# Nanobody variants against Klebsiella pneumoniae FeaR

Target, the transcriptional activator FeaR (possibly a single domain of it): MRPVLHQRDPAPSRREKQFQKIIALIDASIQSEHLRPEWLASETGMSVRSLYRLFADQGLVVAQYIKNRRLDLCAQALQNVHDDEKLAGIGYRWGFSDHSHFSTAFKQRFGVTPGEYRKRCR

Starting binder, a 118-residue nanobody (VHH): EVQLVESGGGLVQPGGSLRLSCAASGFFFQFFDMSWVRQAPGKGLEWIGRIMTGGATAYNPSLQSLVTISRDNSKNTLYLQMNSLRAEDTATYYCARIKFGTDEFDYWGQGTTVTVSS

Predicted complex (target, then binder):
């Protein structure tokens, strides 16, 4: 009698597959200033409450996740020494609609303003 | 279910280099900022630095010339590279997950011990 061995990871659950599809949609839409939890829920055919629950099950907050993703992409752009784009332009490129909100959120996440960050990286 | 397991510690001579690893499991590693912290014998915790999901880093200013934090999201692994090690770098080194949306740590590894001995 041969023992039964499970040598590979189990297939992702339906909820895990749904979560990963939503992450992929966020990534594909990350530059759009209209990417918001309400839009995301609508595009994926679920309620906003279900969307929040899906992220909370992973220890995440969807609106903050989107903001953090955008800020990280802005920081990456600021590290590029060949990018002469103005600070406001970088925020707009990655989906911020308001330079003041971008700068405040950036400082909250990185501890310095976008201008200070770019200077430190060069 | 969340687990963080450090490795790569050991004995090293002054001036040497060492790379520590932290294997993460039980969560989607790529979505969390991560940190390294150390504790020298008889001393308190000392923050080393953090790495954000996008790869940006911030370091304790007193350590920034000696350490580099990196991550490999495809391997669920956090790294700490240490160079020019001194006796005062002898400590237990911990990796920690930063609680999403905060500056607090919600999960810690058991640590790996680095001894710098002349």

The site was mostly helical. Target F19, I23 and Y65, with loop residues L60 and V61, formed a hydrophobic patch that met binder F28, F31 and F32 from CDR1 and F100 from CDR3. A more polar region, around target D72, R109 and F110, met binder D33 from CDR1 and M52, T53, G54 and A56 from CDR2. Numbering is sequential along each chain and follows no antibody scheme.

Nothing was measured in a lab: the structures and the effect of every swap were computed. Each design was made from the current lead and compared with it, beginning with the starting binder.

1. With D33Y, the predicted affinity of the binder for the target fell. D33, in CDR1, had formed a salt bridge with target R109, whereas the tyrosine variant could not be placed reliably on the target. An aromatic ring can sit against arginine, but here it was probably a poor substitute for an opposite charge.

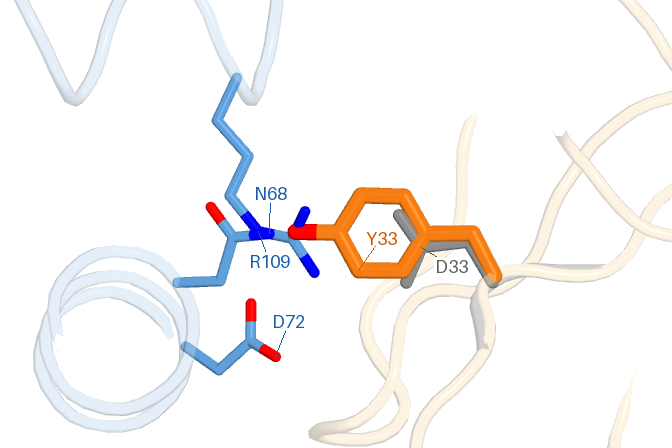
D33Y laid onto the earlier design's pose, with the old side chain in gray, the new one in orange and target N68, D72 and R109 in blue. Only one of the repeated predictions is pictured each time, with dashes for its possible hydrogen bonds; the description keeps to bonds found in a majority of the models.

2. A56E was predicted to reduce binding. The methyl group of A56, in CDR2, had rested against target F110, and the glutamate variant had no dependable binding geometry. A longer, charged side chain may have been hard to accommodate beside that nonpolar ring, where it would have to give up water.

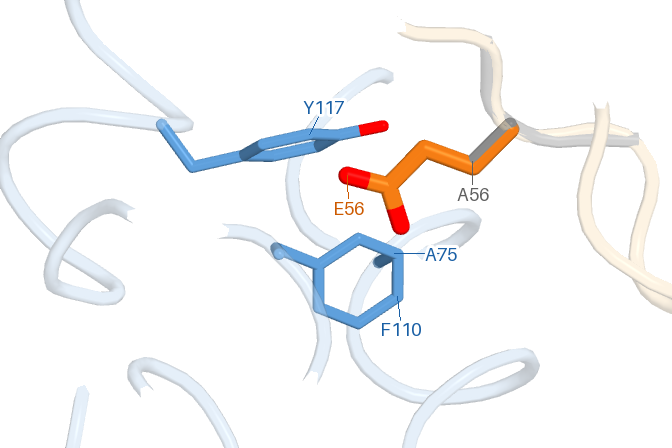
A56E laid onto the earlier design's pose, with target A75, F110 and Y117.

3. F100L on the binder took predicted binding down against the current lead. F100, in CDR3, had lain against target L60, V61, Q64 and Y65; with leucine, the arrangement of the complex was uncertain. Leucine is also hydrophobic, so the loss suggested that the reach and flat face of the ring mattered.

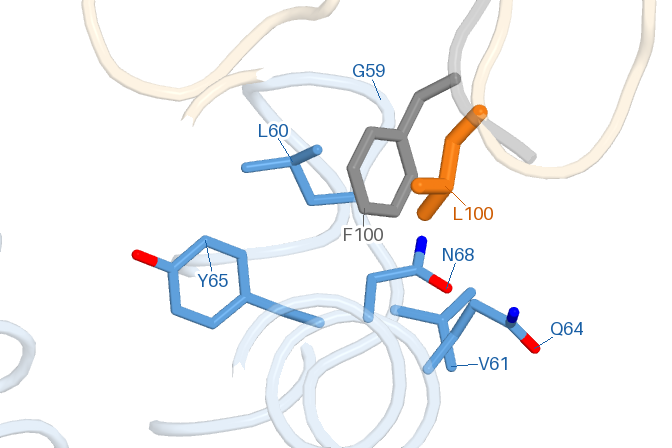
F100L with target G59, L60, V61, Q64, Y65 and N68.

4. F32W weakened the modelled interaction with the target. F32, in CDR1, had leaned on target L60, and no trustworthy contacts could be assigned to the tryptophan. The swap preserved aromatic character, but the larger double ring may have fitted poorly against the target loop.

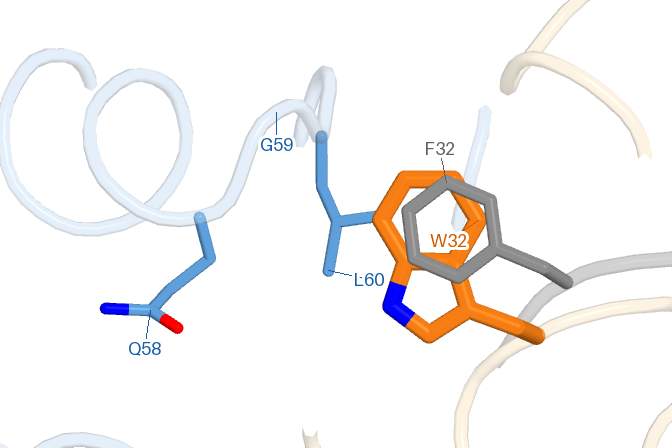
F32W beside target Q58, G59 and L60.

5. For variant F100H, computed affinity decreased relative to the current lead. The phenylalanine's contacts with target L60, V61, Q64 and Y65 gave way to an ill-defined complex. Histidine offers a flat ring, but a smaller and more polar one, which probably suited this largely hydrophobic surface less well.

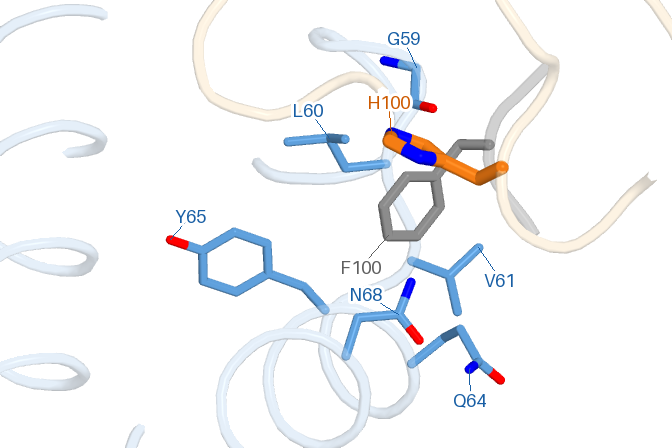
F100H laid onto the earlier design's pose, with target L60, V61, Q64, Y65 and N68.

6. The M52D variant was predicted to bind less tightly than the current lead. M52, in CDR2, had lain against target R109 and F110, and the aspartate variant found no clear placement. Although an acid might pair with the arginine, this short side chain probably could not replace methionine's nonpolar contact.

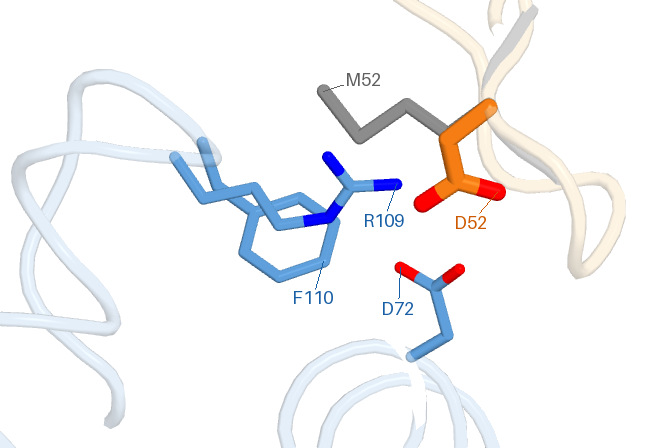
M52D laid onto the earlier design's pose, with target D72, R109 and F110.

7. With A58D, predicted affinity dropped. Binder A58, in CDR2, had made no consistent contact with the target, yet the variant's position on the target became uncertain. The contacts did not explain this result.

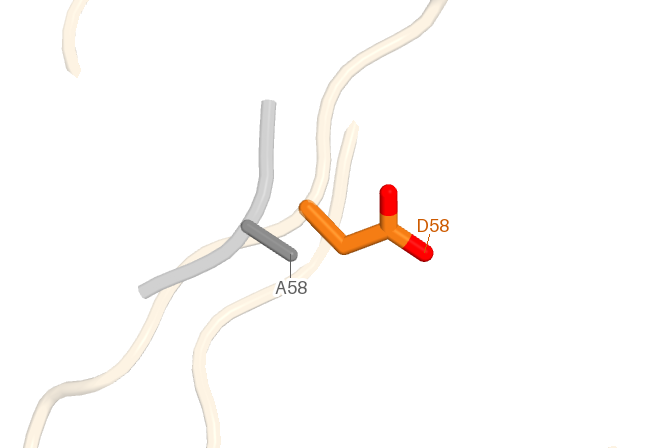
A58D, with no target residue close enough to be drawn.

8. For M52E, the prediction was reduced binding. Glutamate comes closer than aspartate to methionine's length, but it gave no reliable counterpart to the contacts with target R109 and F110. The two acids together suggested that reach alone was insufficient and that the position favored a nonpolar side chain.

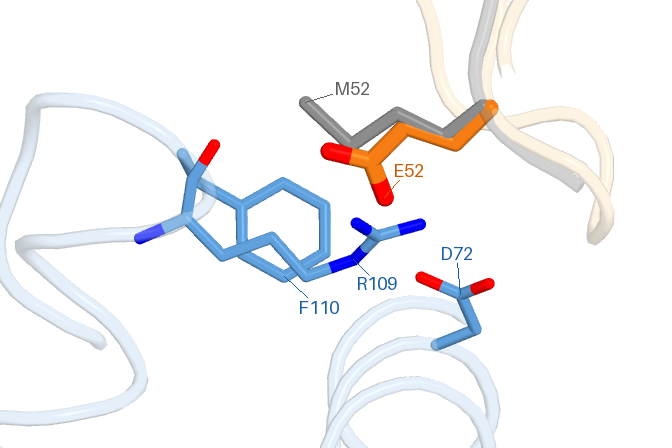
M52E laid onto the earlier design's pose, with target D72, R109 and F110.

9. T53Y on the binder lowered computed binding compared with the current lead. T53, in CDR2, had formed a hydrogen bond with target D72, while the tyrosine variant could not be positioned with confidence. Tyrosine carries its hydroxyl at the end of a large ring, which may have needed more room than was available.

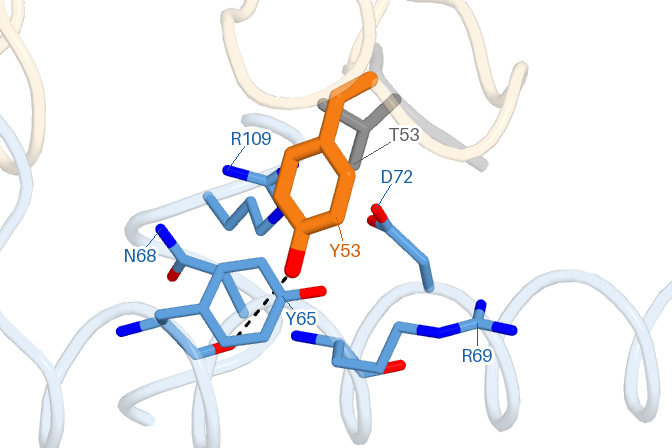
T53Y with target Y65, N68, R69, D72 and R109.

10. D33Q weakened the predicted interaction. Glutamine can form hydrogen bonds but cannot reproduce aspartate's salt bridge to target R109, and the variant's binding geometry was unresolved. As with D33Y, the likeliest cause was loss of the negative charge, though both swaps also lengthened the side chain.

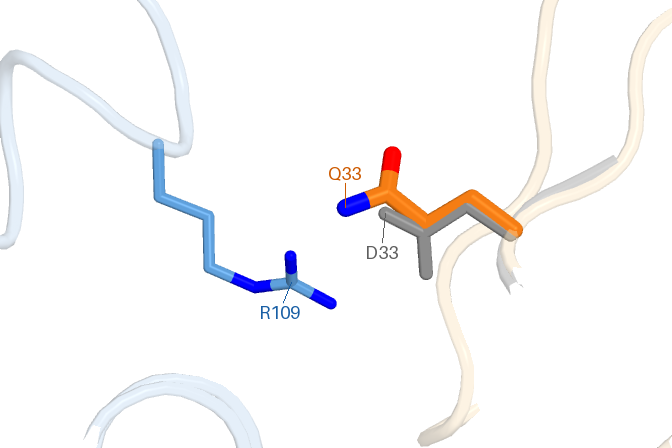
D33Q laid onto the earlier design's pose, with target R109.

11. Variant F31W had lower modelled affinity than the current lead. F31, in CDR1, had nestled among target F19, I23, L60 and Y65, whereas tryptophan gave no convincing fit. With neighbors on several sides, the position may have had little space for a second ring.

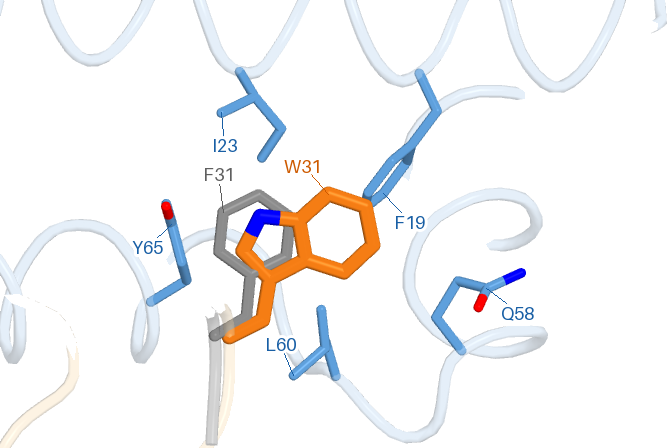
F31W among target F19, I23, Q58, L60 and Y65.

12. The complex with the F32I variant was predicted to be less tight than that of the current lead. The phenylalanine had covered target L60, and the isoleucine's contacts were uncertain. Isoleucine is hydrophobic but branches close to the backbone, so it probably could not present the same broad surface.

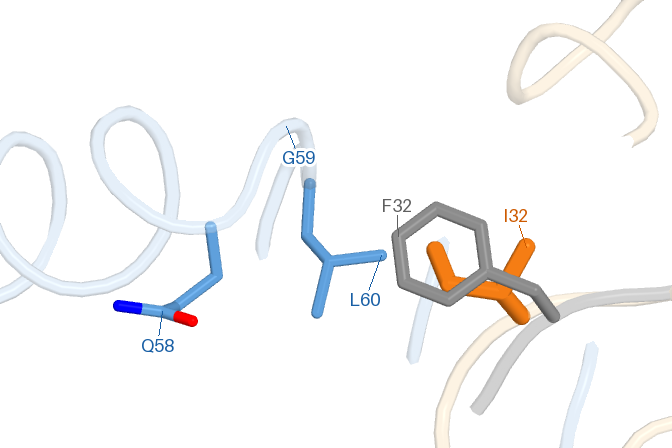
F32I beside target Q58, G59 and L60.

13. With F32S, expected affinity for the target fell. The swap removed the ring that had met target L60, and the variant had no well-defined placement. Small, polar serine presumably left that leucine without a hydrophobic partner at this position.

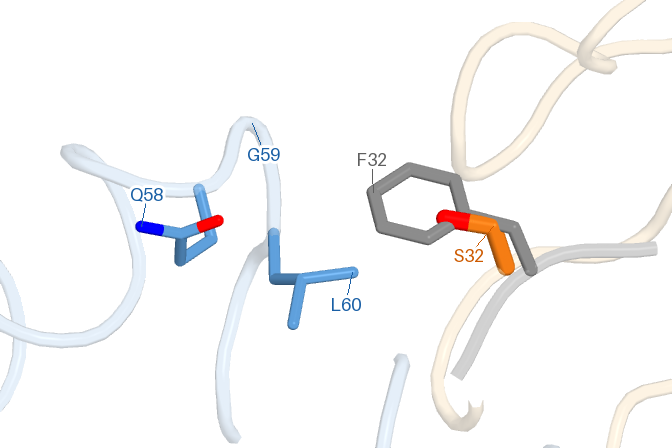
F32S beside target Q58, G59 and L60.

14. The computed call on F32L was reduced binding. Leucine is a common substitute for phenylalanine, but it did not reliably reproduce the contact with target L60. Larger, aliphatic and small polar replacements had all lost here, suggesting a preference for phenylalanine's particular size and shape.

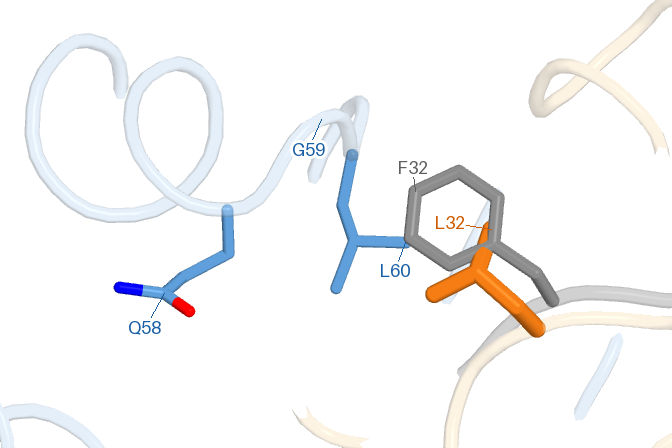
F32L beside target Q58, G59 and L60.

15. G54Y on the binder sent predicted binding below that of the current lead. G54, in CDR2, had hydrogen-bonded to target D72 through its backbone; with tyrosine, the complex was poorly defined. Glycine permits tight turns and close approach, and a bulky side chain could have disturbed either.

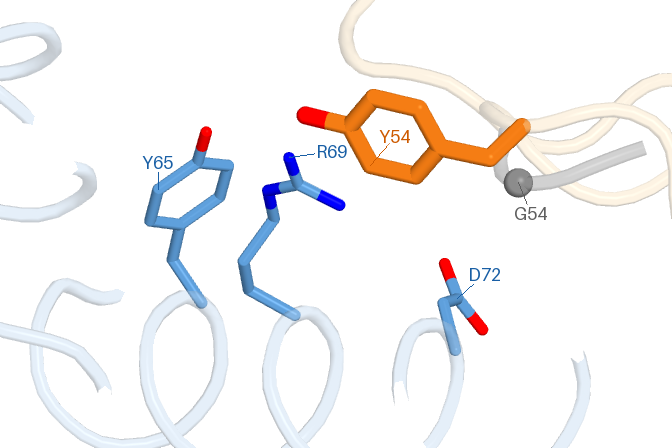
G54Y with target Y65, R69 and D72.

16. M52R weakened the computed interaction with the target. Methionine had contacted target R109 and F110, while the arginine variant could not be placed dependably. Repulsion from target R109 may have contributed, but both acids had also lost, so the simpler inference was that this position disfavored charge of either sign.

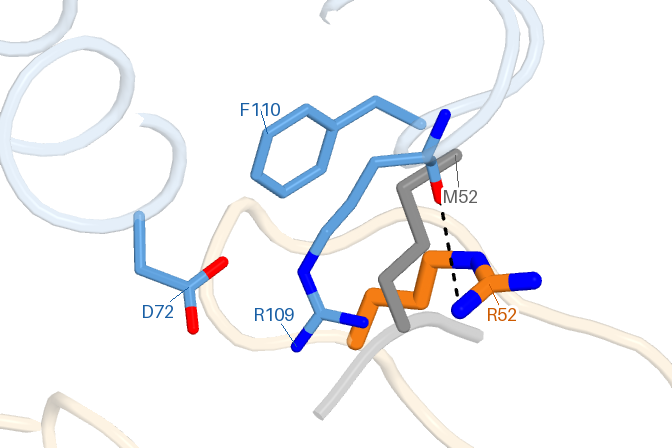
M52R with target D72, R109 and F110.

17. For variant T53A, predicted affinity increased relative to the current lead. Threonine's hydrogen bond to target D72 was gone, and alanine only grazed target D72 and R109, so the contacts alone did not explain the gain. A smaller side chain may have eased crowding, or the hydrogen bond may not have repaid the cost of taking a hydroxyl out of water. This design became the current lead, and T53A was carried forward.

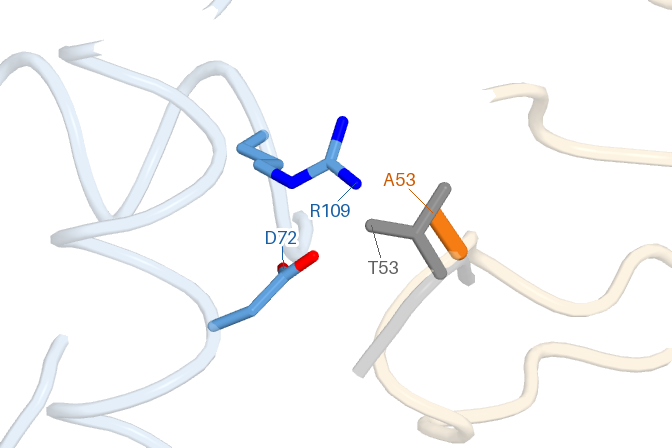
T53A with target D72 and R109.

18. The A53S variant was expected to bind less tightly than the current lead. Alanine's light contact with target D72 and R109 gave way to an uncertain placement. Serine adds only a hydroxyl, so its loss fitted the idea that this position preferred a small nonpolar side chain. The binder kept A53.

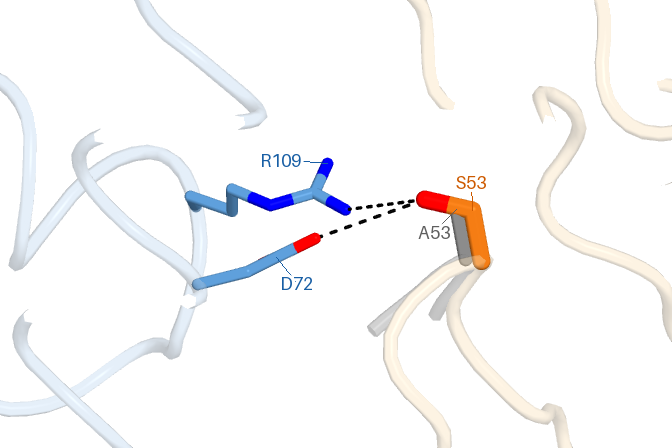
A53S with target D72 and R109.

19. With F100Y, the predicted affinity of the binder rose sharply. Tyrosine kept the ring's contacts with target L60, V61, Q64 and Y65 and added a hydrogen bond to target N68. Unlike leucine or histidine, it preserved the six-membered ring, and the extra polar contact probably accounted for the gain. This design became the current lead.

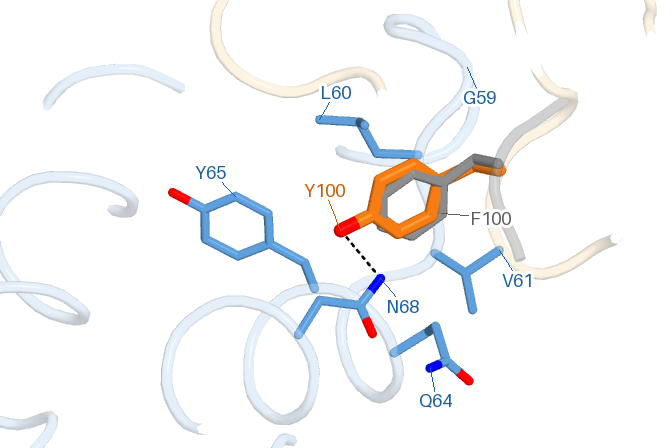
F100Y with target G59, L60, V61, Q64, Y65 and N68.

The best design overall was T53A+F100Y. Its predicted binding was far better than that of the starting binder, and its interface was modelled with moderate confidence. In that model, binder F32 also contacted target G59, and the backbone of binder G54 hydrogen-bonded to target Q76 as well as D72.

Final binder: EVQLVESGGGLVQPGGSLRLSCAASGFFFQFFDMSWVRQAPGKGLEWIGRIMAGGATAYNPSLQSLVTISRDNSKNTLYLQMNSLRAEDTATYYCARIKYGTDEFDYWGQGTTVTVSS

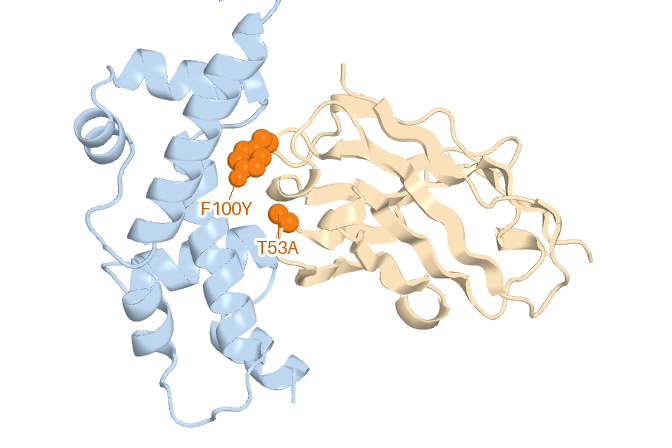
The whole final complex, with the target in pale blue, the binder in pale orange and the side chains changed by T53A+F100Y as orange spheres.

The predictions favored a binder that covered the target's hydrophobic patch with single aromatic rings. Binder F31 sat among target F19, I23, L60 and Y65, and binder F32 lay against the target loop at G59 and L60. Binder position 100 did best with tyrosine, which combined ring contacts with a hydrogen bond to target N68. Binder F28 met target F19 and Q58 but was never varied, so its preferences remained unknown.

Around target D72, R109 and F110, the predictions favored an acid at binder position 33 for the salt bridge, an uncharged methionine at 52, and small residues nearby: alanine at 53, glycine at 54 and alanine at 56.

On the same computed evidence, the things to avoid in the binder were tryptophan at 31 or 32, loss of the ring at 32, leucine or histidine at 100, and loss of the charge at 33. In CDR2, they were charge of either sign at 52, a hydroxyl at 53, a bulky ring at 53 or 54, and an acid at 56 or 58.